Nanobody edits against a Cetobacterium glutaredoxin family protein

The target is a glutaredoxin family protein from Cetobacterium: MKIILFTLPTCKYCIPAKELLNDRKDIKIINLESHEELAIKYGIRSVPTLIEERCNEFKSYVGLDQIQEFIKKNTYSKPCCKDN

The starting nanobody, numbered sequentially like the target: DVQLVESGGGLVQPGGSLRLSCAASGDTIDNFSFGWYRQAPGKQRELVATIESDGSTNYADSVKGRFTISRDNAKNTVYLQMNSLRPEDTAVYYCNAEKDLEPSLARFYWGQGTLVTVSS

Here is the predicted structure of the unmutated complex.
């Protein structure tokens, strides 16, 4: 399972999003300005957007309010859930 | 939906000037913020200048005093005036628009880019 926060450098709400997740070392932060292909892959049209991806399926948390809902779940990055 | 079309790129000698335009369609730009980004060959895309809906601007250190971002809401267009151009300003320049949506996110849009080449 991968957890990715997508941002842009100009985005006002992206600073608080990073601060809310600052203690999460399992979350990768990707700026979208050089990653349009990822925006297309995950259907991202707004920032900040957090993507929780598991075995080629994903869930989106769009904006600060939904990112706070993700934090309440207390979910952490894990290997893909294929059996081993 | 919003579409952004850049224009005004071209070949210019060092010390020259160009003005880039970013024409928006599909919505009025009154409540949008804009940024100009550039991507040189083999490099990451970088932010160059921003202009907020209230007209506030910010610039990358590499372009301060040489570049000016402006907006004309009546023409639905944002501009980048580039003066004292240098070879290192050679890049594809992209327009970005962001519209703040309540309560806490911004919807973004990109143009397709316009090429600026600064060469003697």
């Amino acid at each position: 399972m991968k957890i990715i926060l997508f941002t842009l450098p100009t985005c006002k709400y992206c600073i608080p999003a990073k601060e809310l997740l600052n203690d999460r070392k399992d979350i990768k932060i990707i700026n979208l300005e050089s990653h349009e292909e990822l925006a297309i892959k995950y259907g991202i049209r707004s920032v900040p957007t957090l993507i929780e991806e598991r075995c080629n399926e994903f869930k989106s948390y769009v904006g600060l309010d939904q990112i706070q809902e993700f934090i309440k779940k207390n979910t952490y990055s894990k290997p893909c859930c294929k059996d081993n | 939906d919003v579409q952004l079309v850049e224009s005004g790129g071209g070949l210019v000698q060092p010390g020259g000037s160009l003005r880039l335009s970013c024409a928006a369609s599909g919505d009025t730009i009154d409540n949008f913020s804009f940024g100009w980004y550039r991507q040189a060959p083999g490099k990451q895309r970088e932010l160059v200048a921003t202009i907020e809906s209230d007209g506030s601007t910010n610039y990358a250190d590499s372009v301060k005093g040489r570049f000016t971002i402006s907006r004309d809401n009546a023409k639905n267009t944002v501009y980048l005036q580039m003066n004292s151009l240098r070879p290192e300003d050679t890049a594809v320049y992209y327009c970005n628009a962001e519209k703040d949506l309540e309560p806490s996110l911004a919807r973004f849009y990109w143009g397709q880019g316009t090429l600026v080449t600064v060469s003697s």

All structures and binding effects here are computed, not measured.

The first mutant, S104N/R107F, is predicted to perform like the starting design, which remains the current lead. In CDR3, N104 keeps serine's backbone hydrogen bond to target L64 and adds bonds to the backbone of L64 and D65. F107 still rests against target R45, without arginine's like charge. Both changes look helpful on paper, so the contacts don't explain the tie.

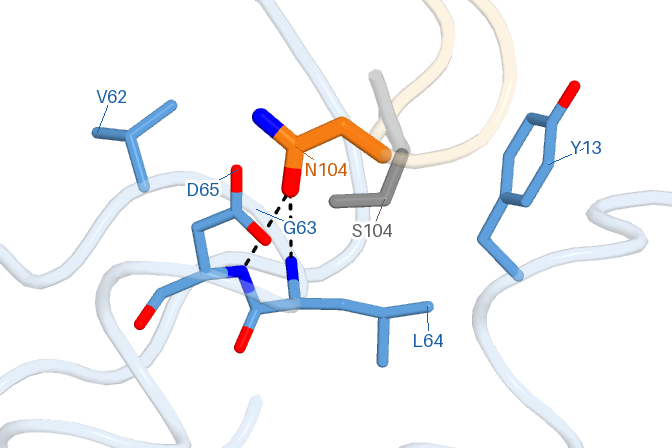
S104N beside target G63, L64 and D65, with the old side chain gray, the new one orange and target residues blue. Each close-up shows one of several predicted models, with close polar atoms joined by dashes; only those that persist from model to model count as bonds in the text.

With D100P, the binder is predicted to hold the target just as firmly, and the edit is left behind. This CDR3 position loses its salt bridge to target K12 and its packing on Y13, while binder T50 picks up target T10. Either that compensates, or the salt bridge is dispensable.

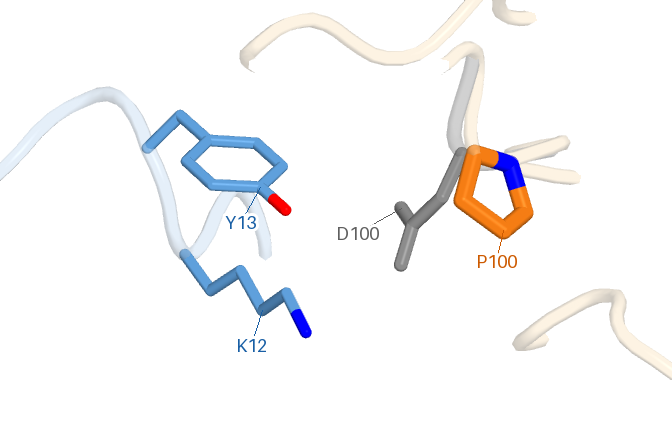
D100P with target K12 and Y13.

A106S, also in CDR3, appears to improve predicted binding and becomes the current lead. Serine makes the same backbone hydrogen bond to target V47 as alanine, and binder S104 now also touches target G63. The hydroxyl shows no partner of its own, so it may act by adjusting the loop's shape.

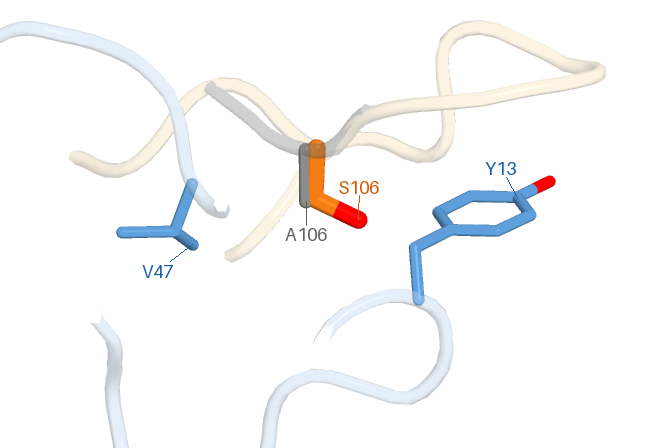
A106S with target Y13 and V47.

In the model, D100R/P103V hurts binding badly. D100 had a salt bridge to target K12 and a hydrogen bond to Y13; arginine loses both and puts a positive charge beside the lysine. V103, like proline, only grazes the target. Since D100P was tolerated earlier, I suspect repulsion more than the missing bridge, though P103V may contribute.

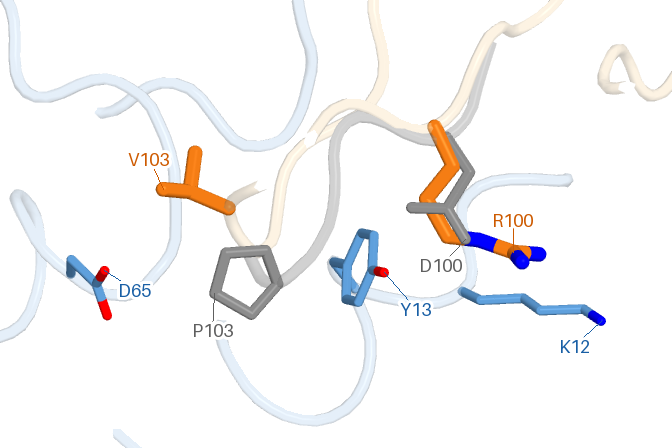
D100R/P103V with target K12, Y13 and D65.

The modeled complex suggests that P103R/S104D loosens binding relative to the current lead. R103 only brushes the target from V62 to Q66. D104 loses the backbone hydrogen bond to target L64 and brings a negative charge near D65, either of which could be costly.

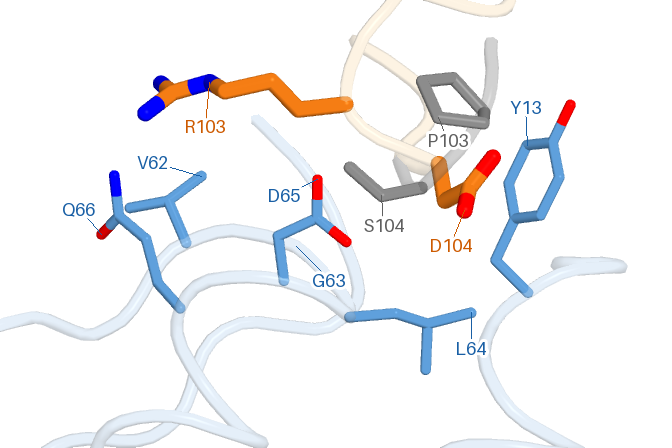
P103R/S104D with target Y13 and V62 through Q66.

For D100R/R107W, the prediction is a major setback. The edits replace the partner of target K12 and put a bulky ring where arginine skimmed target R45 and S46. No reliable bound arrangement emerges, so there are no new contacts to interpret, but D100R is shared with an earlier large loss.

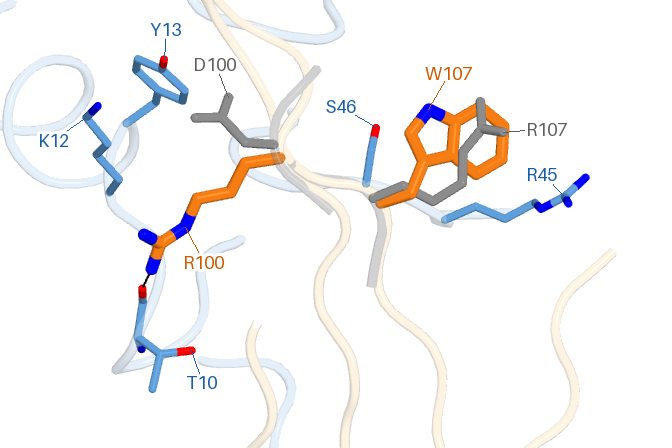
D100R/R107W with target K12, Y13, R45 and S46.

E102H/R107Q is predicted to perform like the current lead and is not kept. Before and after, CDR3 position 102 just grazes target Y13, and 107 grazes target R45 and S46. Such light contact may explain why removing both charges matters little.

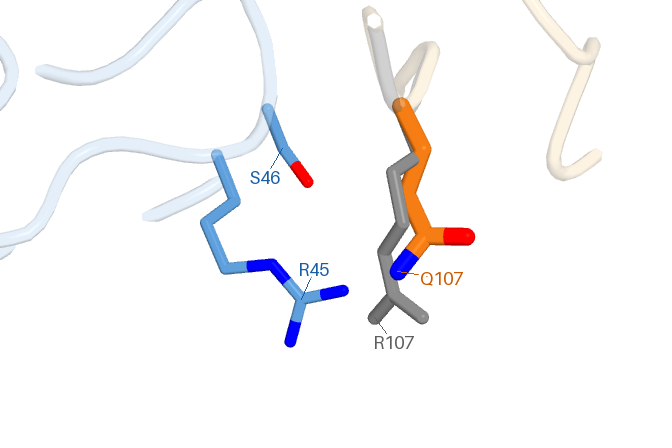
R107Q with target R45 and S46.

With E98N/K99L, the binder is expected to hold the target less firmly. In CDR3, N98 still hydrogen bonds to target T10 but no longer packs against it, and neither residue at 99 makes lasting contact. Despite new T10 contacts from binder Y37 and N96, framework R45 loses its salt bridge to target E36, and binder D100 its hydrogen bond to Y13. The damage may be partly indirect.

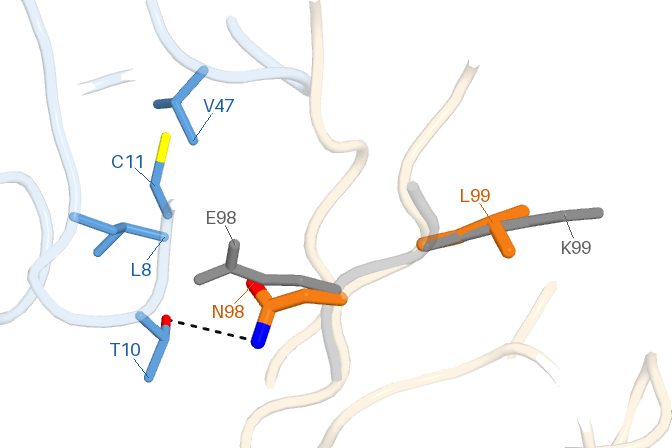
E98N/K99L with target L8, T10, C11 and V47.

P103I/F108W appears to impair predicted binding severely, leaving no trustworthy pose. P103 was peripheral, but F108 of CDR3 sat among target L8, L32, I44, R45, S46 and V47. Tryptophan may be too large for that mostly hydrophobic pocket, although losing the proline could also matter.

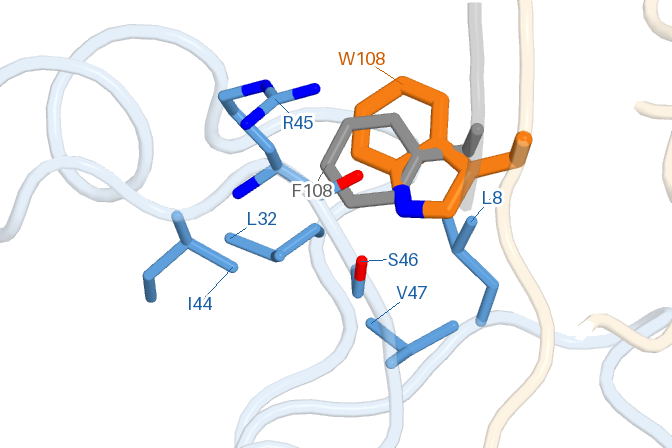
F108W with target L8, L32 and I44 through V47.

F32Y/L105A helps binding in the model and becomes the current lead. Position 32 in CDR1 has no stable target contact with either ring. In CDR3, L105 lay against target V62 and G63, whereas alanine only skims the area around V47, P48 and G63. A smaller residue might let the loop settle better, but the contacts show no clear gain, and neither edit can take sole credit.

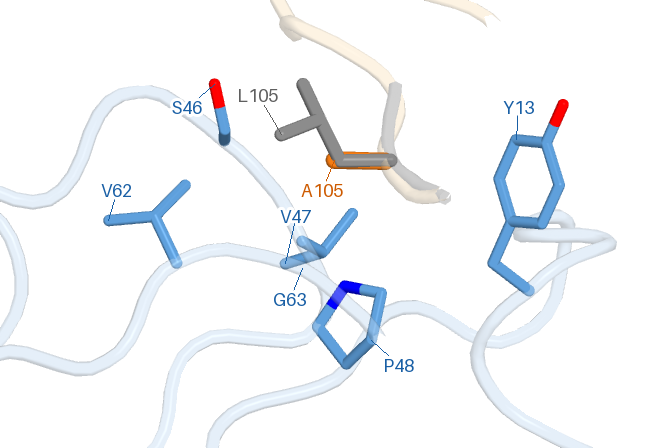
L105A with target Y13, S46, V47, P48, V62 and G63.

The modeled complex suggests that E102M/S106F loosens binding. M102 stays at the fringe near target Y13. F106 keeps the backbone bond to target V47 and adds packing on K12 and Y13, while binder P103 gains a backbone hydrogen bond to Y13. The extra contacts don't explain the loss; perhaps the ring crowds a spot better suited to a small residue.

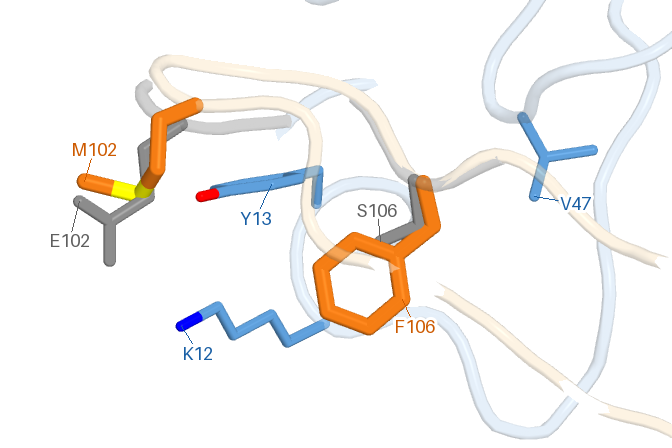
E102M/S106F with target K12, Y13 and V47.

For S104G, the prediction is a neutral change, so serine stays. Glycine gives up packing on target G63 and L64 and a hydrogen bond to D65, but keeps the backbone bond to L64. That suggests the main chain does the useful work here.

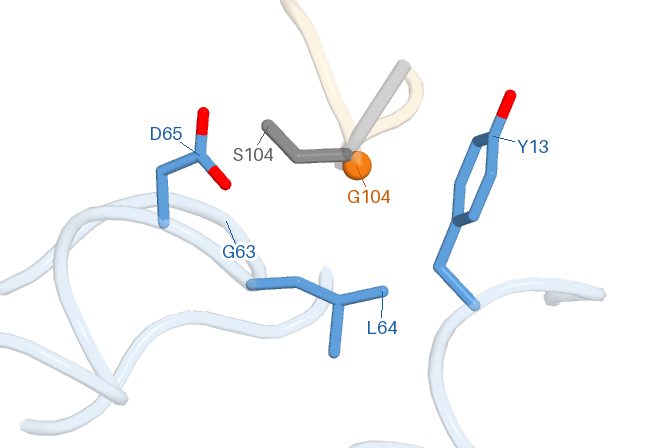
S104G with target G63, L64 and D65.

R107A/F108W is predicted to underperform the current lead by a wide margin, with no dependable pose. Alanine removes the side chain that lay on target R45, and tryptophan enlarges the ring that sat by target L8, L32 and I44. Position 107 has tolerated other changes, and F108W has now accompanied a collapse twice, making it the likelier cause.

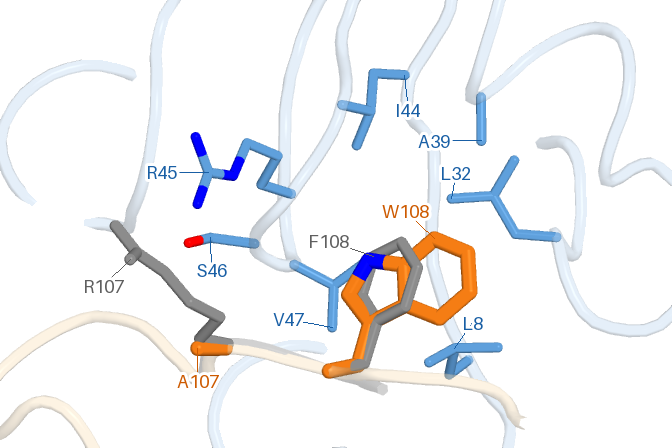
R107A/F108W with target L8, L32 and I44 through V47.

With S104F/F108M, the binder is predicted to hold the target less firmly. F104 keeps the backbone bond to target L64 but trades the hydrogen bond to D65 for packing. M108 retains the backbone bond to target R45 and much of the pocket, yet no longer packs on S46 or V47. A flexible chain probably fills this space less well than a flat ring, though F104 may share the blame.

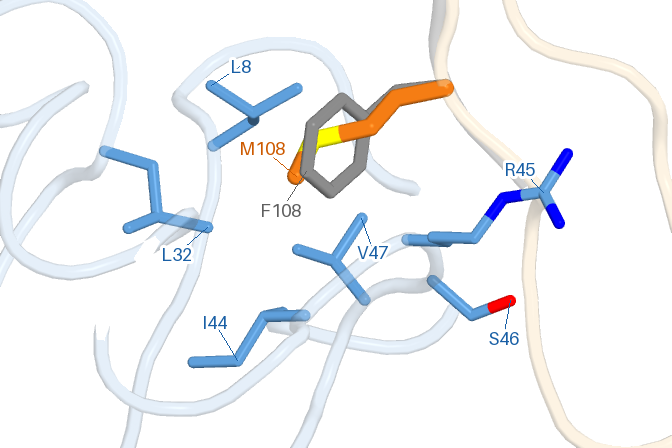
F108M with target L8, L32 and I44 through V47.

E98R/S106H appears to impair predicted binding sharply. R98 still packs on target T10, now bonding to its backbone. H106 keeps the bond to target V47 and presses against C11 and Y13, while framework W110 loses target E33. Bulk at 106 is again a suspect, as is the charge reversal at 98.

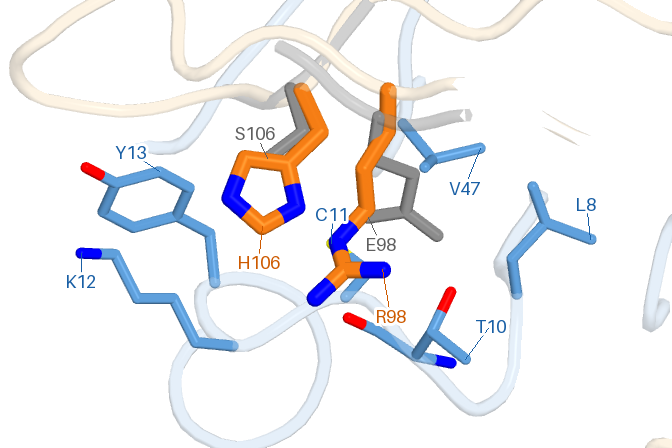
E98R/S106H with target T10, C11, Y13 and V47.

E98L/S104G helps binding in the model and becomes the current lead. Leucine drops the hydrogen bond to target T10 but keeps the packing, and glycine retains only the backbone bond to target L64. S104G alone was neutral on the same parent, so E98L probably supplies the gain. Nonpolar contact with threonine's methyl group may be worth more than a hydrogen bond that requires stripping water from a charged side chain.

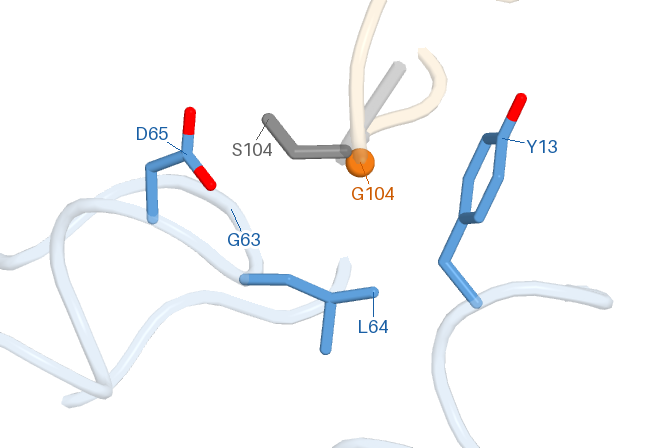
S104G with target G63, L64 and D65.

The modeled complex suggests that A105L/F108M loosens binding. Restored L105 packs on target S46, V62 and G63, while M108 again misses S46 and V47. Binder L98 gains contact with target C11, but binder E102 comes near the like-charged target D65. The loss fits a preference for alanine at 105, phenylalanine at 108, or both.

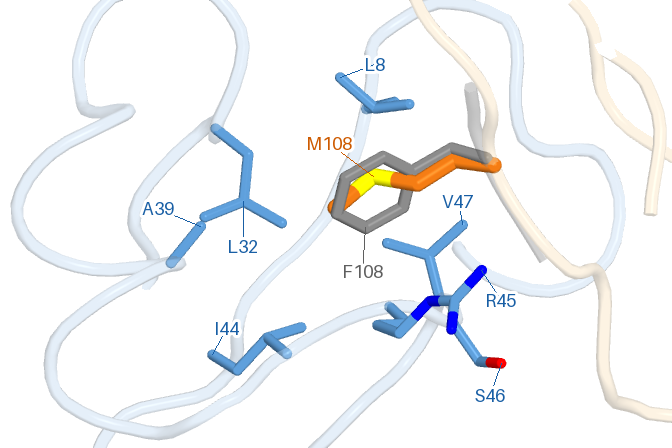
F108M with target L8, L32 and I44 through V47.

The best design overall carries F32Y/E98L/S104G/L105A/A106S and is predicted to bind far better than the start, with a confidently modeled interface: DVQLVESGGGLVQPGGSLRLSCAASGDTIDNYSFGWYRQAPGKQRELVATIESDGSTNYADSVKGRFTISRDNAKNTVYLQMNSLRPEDTAVYYCNALKDLEPGASRFYWGQGTLVTVSS

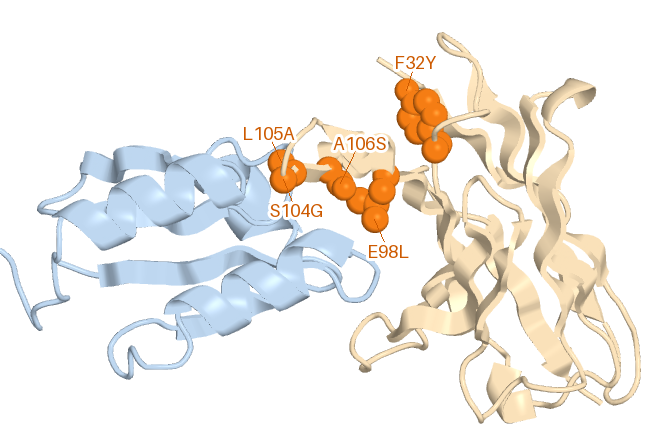
The final complex, with the target pale blue, the binder pale orange and side chains that differ from the start as orange spheres.

For this target, the predictions favor a CDR3 that makes backbone hydrogen bonds from 104, 106 and 108 to target L64, V47 and R45, with phenylalanine at 108 filling the pocket by target L8, L32 and I44. They favor leucine at 98 against target T10 and small residues from 104 to 106, especially serine at 106. Binder D100 suits target K12 and Y13, though proline was tolerated, and 102 and 107 seem fairly permissive. Framework Y37, Q44, R45, L47 and W110, never edited, cover target P9, T10, E33, S34 and E36.

The predictions disfavor arginine at 100 near target K12, aspartate at 104 near target D65, rings at 106, arginine or asparagine at 98, and tryptophan or methionine at 108. Each of those was tried only alongside another edit, so the warnings are inferences, strongest for D100R and F108W.